Biochemist: The target is nucleoid-associated protein HA039_15255 from Streptomyces liangshanensis, or possibly one domain of it: MSQLLQQAQQMQAGLLAAQRELTELAIEGSAGGGAVRVTVDGALQLKHVFIAPEAADPNDTEHLARLILTATENARASARETATSALLPAIADTLTHGIRQHLDPRHPNAAQRPRPTPE

The starting design is a 90-residue minibinder: SSEENKEILEIAITIAKLALRLARTLEAKTDDDEDREEWRKIMRRAAATLKRAERADEDDPESIFKIFNEVKDLIEKVIEVLEKIEKKRR

The two are predicted to dock like this:
């Protein structure tokens, strides 16, 4: 039972961590070689915009507008594909750690299994 | 101990709730219809496990062990679907 409690606690911690990663997702997209960077969250809400001085030419504001639109689209595309690809493996690893660390086959701990029920 | 058994059951209830919420979130962010159905299967299993966990006798260690294994299987299914999706994106 003590080992079972510890494993239950680890699984719970893993799920809480996975949920936190999903709700705290922040994805950055860029344009103009990084001169404009846009950050969106997991709900695709715009959270931050960085504009380098070289992208802010008062004589060509249409170029800046285009860079912002491009960076935003790149961020949104990344949030759906790259974040899913990178985030899902991290979630899977976190959950695996919470389930399988205490049952690692490389260190078989047969005494930890409920085998002694000789009744 | 009886106190440990109660705590394991309470954690299992929480795990079932978290697994249901996680599967719902991932289902909403998944485009592929087959993968969406895998998340829905997990959601149904998590809901059924939650019901059984909430009705379980906290003084019956065998029932608690059964519920514990059910929530472990839920998490393993989540991992399996995530790995399947990752493989498709390679």

How does it sit?

Structural biologist: Its first and third helices lie against a mostly helical, largely hydrophobic surface, including target Leu4 to Leu22 and Leu88 to Ile99. All structures and binding outcomes here are computed, not measured. Each mutation is in the binder and is compared with the baseline, the best design so far.

Biochemist: I'm deciding whether to order Ile75Thr. Does it bind better or worse?

Structural biologist: Neither; predicted binding is about the same. In helix 3, threonine keeps isoleucine's contacts with target Met11 and Ile99 but loses Leu15, while binder Arg89 leaves target Ser85. A smaller side chain seems tolerable here.

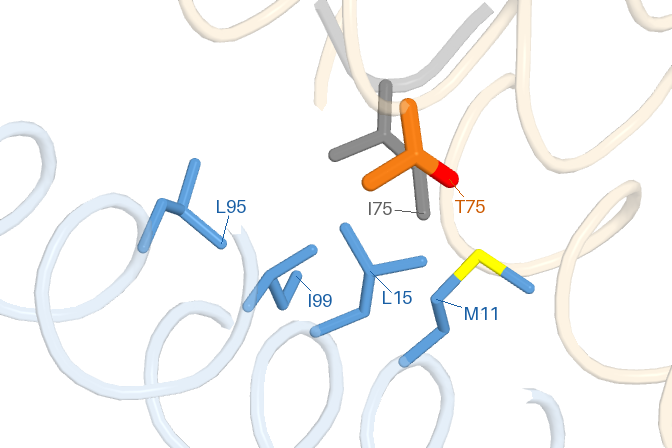
Ile75Thr beside target Met11, Leu15 and Ile99, with the old side chain gray, the new one orange and target residues blue. Each close-up shows one of several predicted models, with close polar atoms joined by dashes; the text follows the consensus of the predictions, so the two can differ.

Biochemist: Is Ile79Tyr likely to gain or lose affinity?

Structural biologist: Likely to lose it. This helix 3 position trades target Leu95 for Ala92 and Arg100. The ring may fit poorly with the binder seated this way.

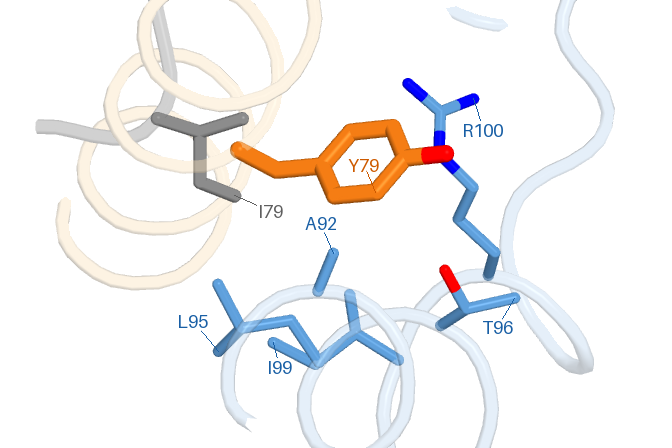
Ile79Tyr with target Ala92, Leu95 and Arg100.

Biochemist: Is Glu7Arg a stronger binder?

Structural biologist: No, it is predicted to bind about as well. Either side chain rests on target Leu5 from helix 1, so charge appears unimportant. Binder Lys29 also picks up target Leu22.

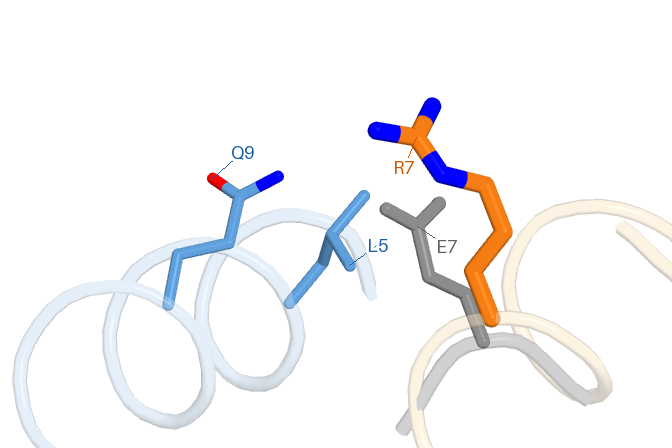
Glu7Arg near target Leu5 and Gln9.

Biochemist: Would Phe68Ser bind better or worse?

Structural biologist: Far worse, by prediction, with no reliable binding arrangement. The helix 3 phenylalanine covers target Leu4, Gln7, Ala8 and Met11, a patch that small, polar serine presumably cannot fill.

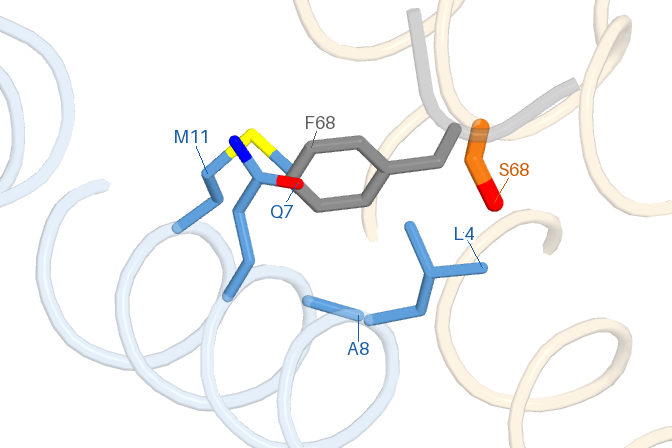
Phe68Ser with target Leu4, Gln7, Ala8 and Met11.

Biochemist: Should Ile8Val gain or lose affinity?

Structural biologist: Likely neither. Valine, a carbon smaller, still meets target Leu4 and Leu5 from helix 1. The lost contact with target Met1 looks dispensable.

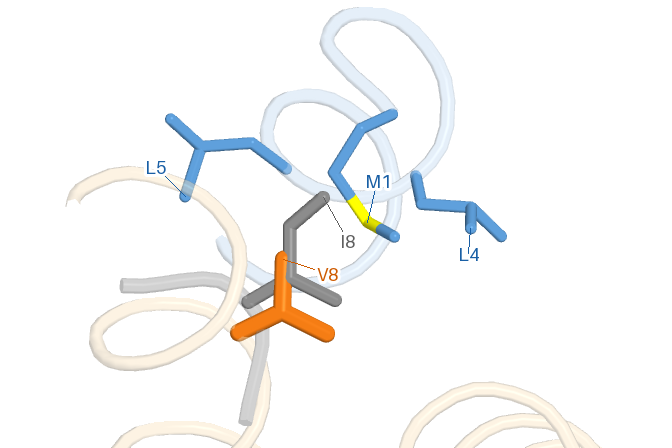
Ile8Val beside target Met1, Leu4 and Leu5.

Biochemist: Does Ile85Trp make a stronger binder?

Structural biologist: No, a weaker one is predicted. Late in helix 3, tryptophan keeps target Leu88 and adds Pro89. The contacts don't explain the drop, though its bulk may be awkward.

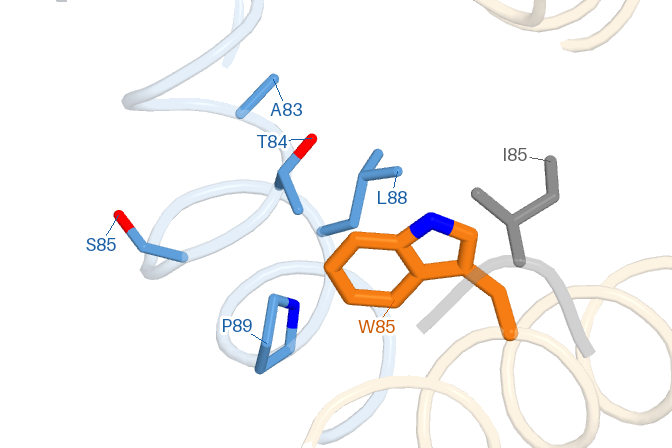
Ile85Trp near target Leu88 and Pro89.

Biochemist: If I order Glu4Arg, should I expect better or worse binding?

Structural biologist: Expect much worse; the mutant has no dependable docked structure. Glutamate, early in helix 1, hydrogen-bonds to target Ser2. A longer, positive side chain may be unwelcome beside the target's amino terminus.

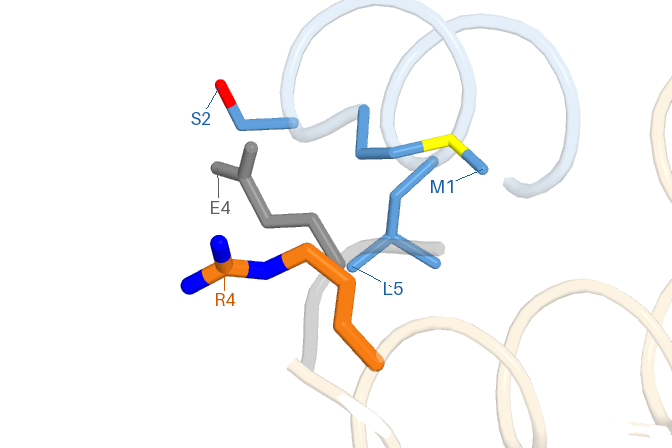
Glu4Arg with target Met1, Ser2 and Leu5.

Biochemist: How do you assess affinity for Ile75Leu?

Structural biologist: It probably holds. Leucine, similarly sized and hydrophobic, preserves the contacts with target Met11, Leu15 and Ile99, and binder Lys29 gains target Leu44. Position 75 again looks accommodating.

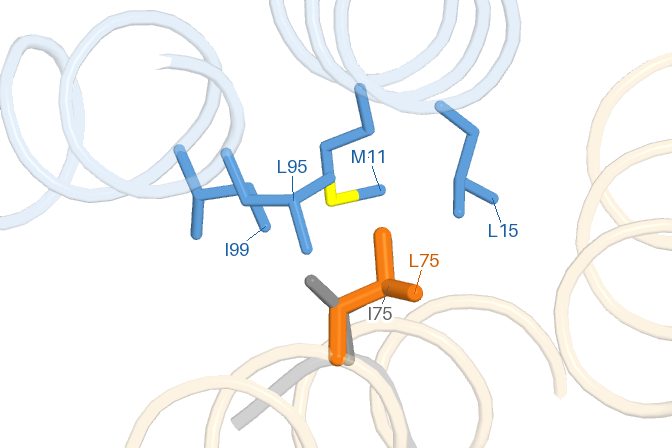
Ile75Leu among target Met11, Leu15 and Ile99.

Biochemist: Is the Leu82Trp mutant stronger?

Structural biologist: No, it is predicted to be far weaker, and its placement becomes uncertain. Leucine in helix 3 nestles among target Leu88, Ile91 and Ala92, probably too tight a space for tryptophan.

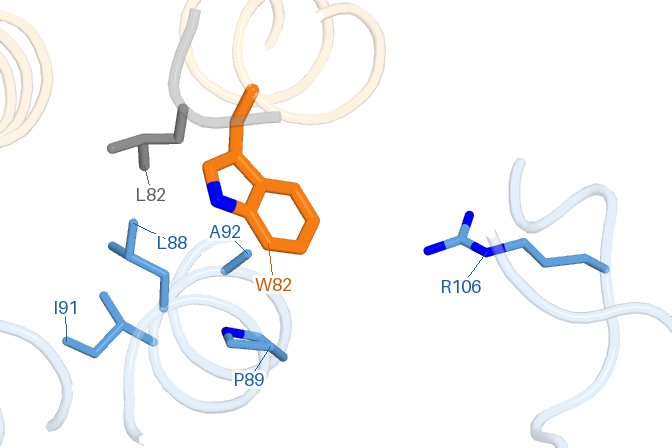
Leu82Trp with target Leu88, Ile91 and Ala92.

Biochemist: Better or worse with Lys72Val?

Structural biologist: Predicted binding drops sharply, leaving no convincing complex. Lysine lies against target Met11, likely through its long carbon chain. Valine may lack the reach, and its branched shape is less suited to helix 3.

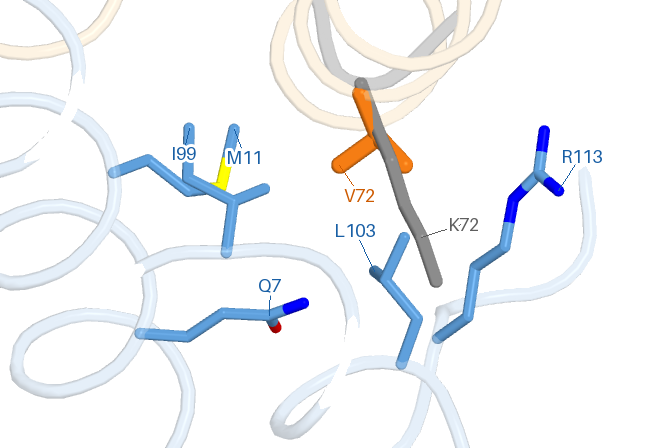
Lys72Val near target Gln7, Met11 and Leu103.

Biochemist: Is Ile79Phe likely to gain or lose affinity?

Structural biologist: Likely to lose it. The ring keeps target Leu95 and adds Thr96, Ile99 and Arg100, and binder Glu7 hydrogen-bonds to target Gln9. But binder Phe65 loses target Leu4, and binder Leu82 loses target Ile91. Accommodating a ring apparently disturbs packing elsewhere in this arrangement.

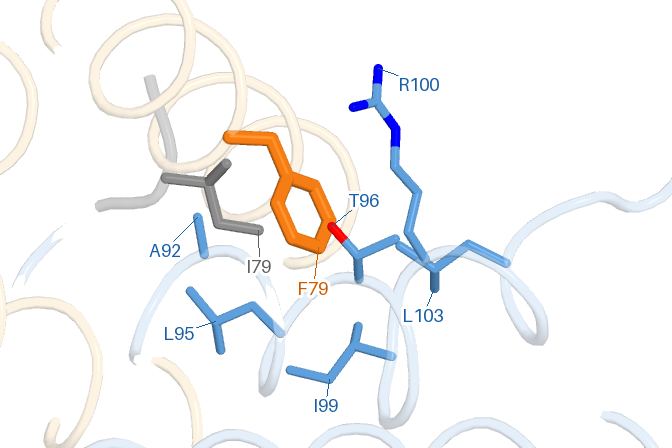
Ile79Phe with target Leu95, Thr96, Ile99 and Arg100.

Biochemist: Does Arg89Lys bind more strongly?

Structural biologist: No, about as well in the prediction. The contact moves from target Ser85 to Thr84. The end of helix 3 seems to accept either long, positive side chain.

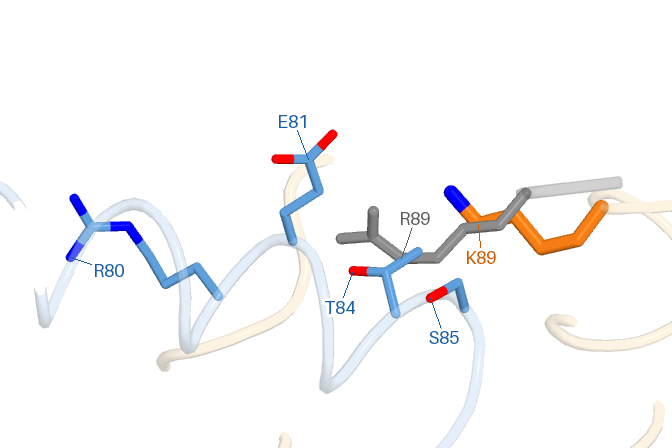
Arg89Lys near target Thr84 and Ser85.

Biochemist: I'm weighing Arg21Phe. Better or worse than the baseline?

Structural biologist: Better; predicted binding improves. Arginine in helix 1 only grazes target Gln19, whereas phenylalanine settles against Gln19 and Ala43, plausibly burying more surface. Binder Leu22 also gains target Ala18, and binder Lys29 hydrogen-bonds to the backbone of target Ala79. This mutant becomes the baseline.

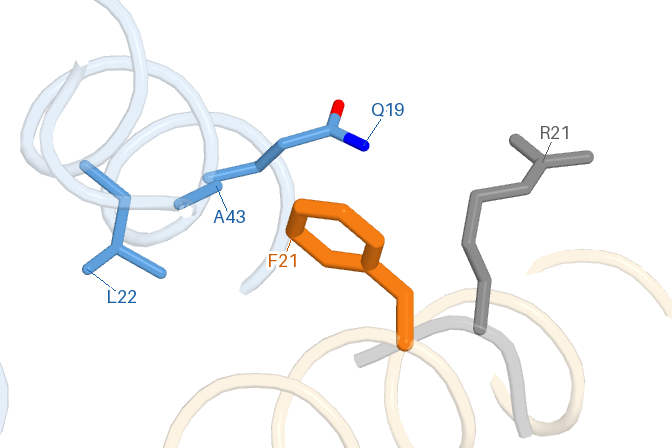
Arg21Phe with target Gln19, Leu22 and Ala43.

Biochemist: On that baseline, should Glu7Gln gain or lose affinity?

Structural biologist: Likely neither. Contact with target Leu5 persists, and neutral glutamine reinforces the impression that charge matters little here.

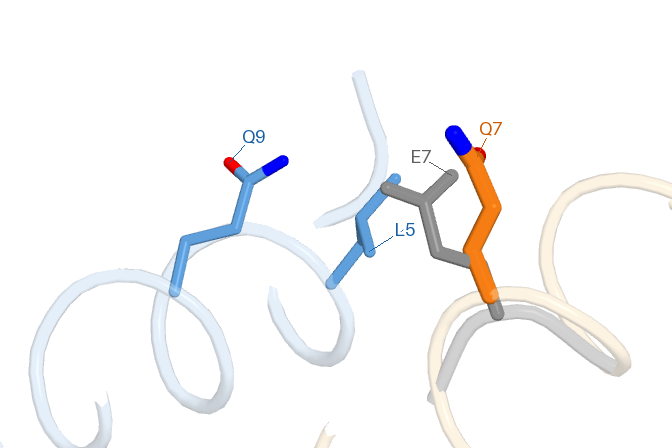
Glu7Gln beside target Leu5 and Gln9.

Biochemist: Is Lys29Leu a stronger binder?

Structural biologist: Yes, it is predicted to be far stronger. Late in helix 1, lysine hydrogen-bonds to the backbones of target Gly42 and Ala79 and touches Ala83. Leucine gives up those bonds and sits against target Leu44, Ala79 and Ala83. That nonpolar patch probably prefers a hydrophobic partner to a partly buried charge. The mutation joins Arg21Phe in the baseline.

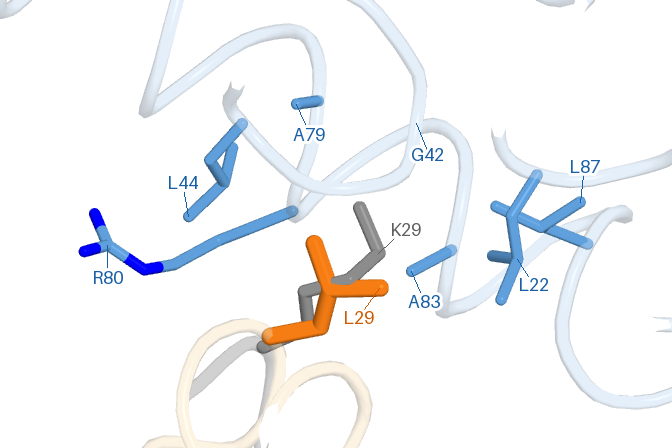
Lys29Leu with target Gly42, Leu44, Ala79 and Ala83.

Biochemist: Would Glu4Asp bind better or worse?

Structural biologist: Neither, in the model. Shorter aspartate loses the hydrogen bond to the backbone of target Ser2 and merely brushes Met1, Ser2 and Leu5. So arginine's charge or size, more than a missing bond, probably explains the earlier result.

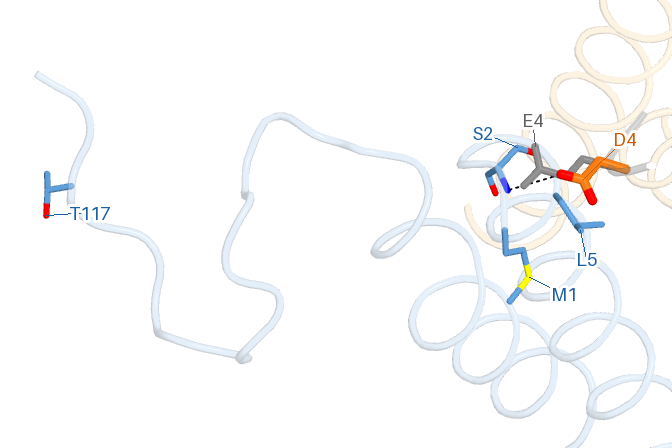
Glu4Asp near target Met1, Ser2 and Leu5.

Biochemist: What is your assessment of Leu82Ile?

Structural biologist: Affinity probably holds. Isoleucine fits the same space among target Leu88, Ile91 and Ala92. Binder Val78 gains target Leu95, and binder Ile79 trades target Arg100 for Thr96. Binder Glu76 and Glu83 lose their salt bridges to that arginine, so these may be dispensable or offset by the new packing.

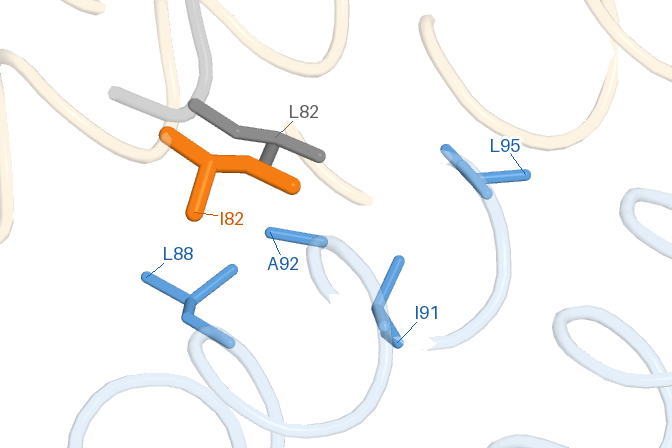
Leu82Ile among target Leu88, Ile91 and Ala92.

Biochemist: Does Ile79Tyr strengthen the current baseline?

Structural biologist: No, predicted binding is about the same. The binder shifts, and tyrosine keeps target Leu95, leaves Arg100 and reaches Leu88, Ile91 and Ala92. Binder Leu22 and Leu26 gain target Leu87, and binder Ala28 forms a backbone hydrogen bond with target Arg76. Meanwhile binder Thr25, Leu26 and Leu29 lose target Leu22, Leu88 and Ala83, respectively. Reseating may make room for the ring that was costly in the starting design.

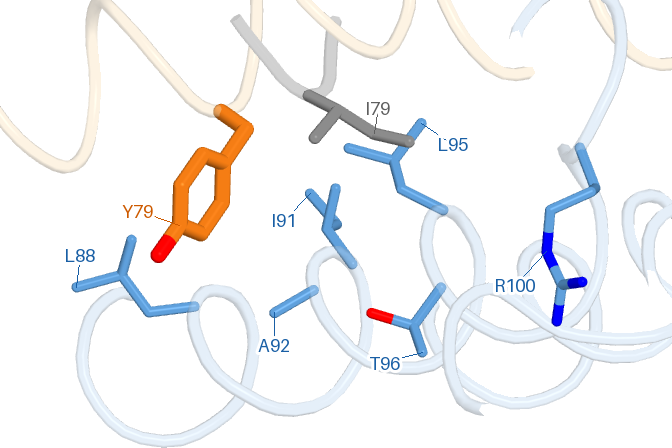
Ile79Tyr with target Leu88, Ile91, Ala92 and Leu95.

Biochemist: Which design is best overall?

Structural biologist: The one carrying Arg21Phe and Lys29Leu, which has a confidently modelled interface and is predicted to bind far better than the start: SSEENKEILEIAITIAKLALFLARTLEALTDDDEDREEWRKIMRRAAATLKRAERADEDDPESIFKIFNEVKDLIEKVIEVLEKIEKKRR

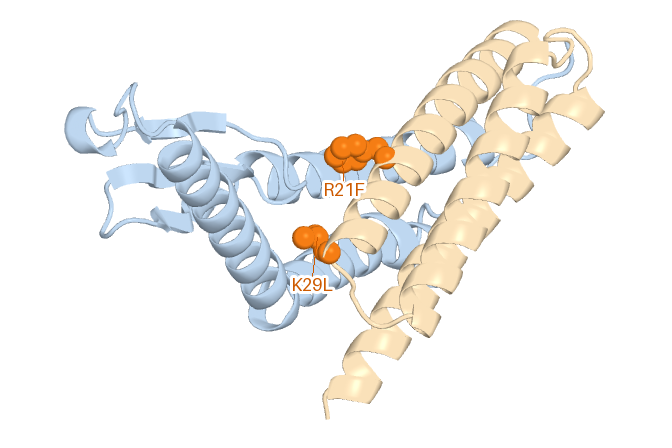
The final complex, with the target pale blue, the binder pale orange and the side chains of Arg21Phe and Lys29Leu as orange spheres.

Biochemist: What does this target want from a binder?

Structural biologist: The predictions favor well-fitted hydrophobic side chains along both helices. In helix 1, that means Phe21 against target Gln19 and Ala43, and especially Leu29 against target Leu44, Ala79 and Ala83. Binder Ile11, Ile15 and Leu18 also line the interface, though their contributions are untested. In helix 3, the predictions favor aromatic Phe68 over target Leu4 to Met11, long Lys72 along target Met11, isoleucine at 79 beside target Leu95, and leucine or isoleucine at 82. Binder positions 7, 8, 75 and 89 tolerate the substitutions tried, and position 4 accepts either acidic residue.

They argue against arginine at binder position 4, serine at 68, valine at 72 and tryptophan at 82 or 85. Aromatic rings at 79 are neutral at best, even when they touch more of the target.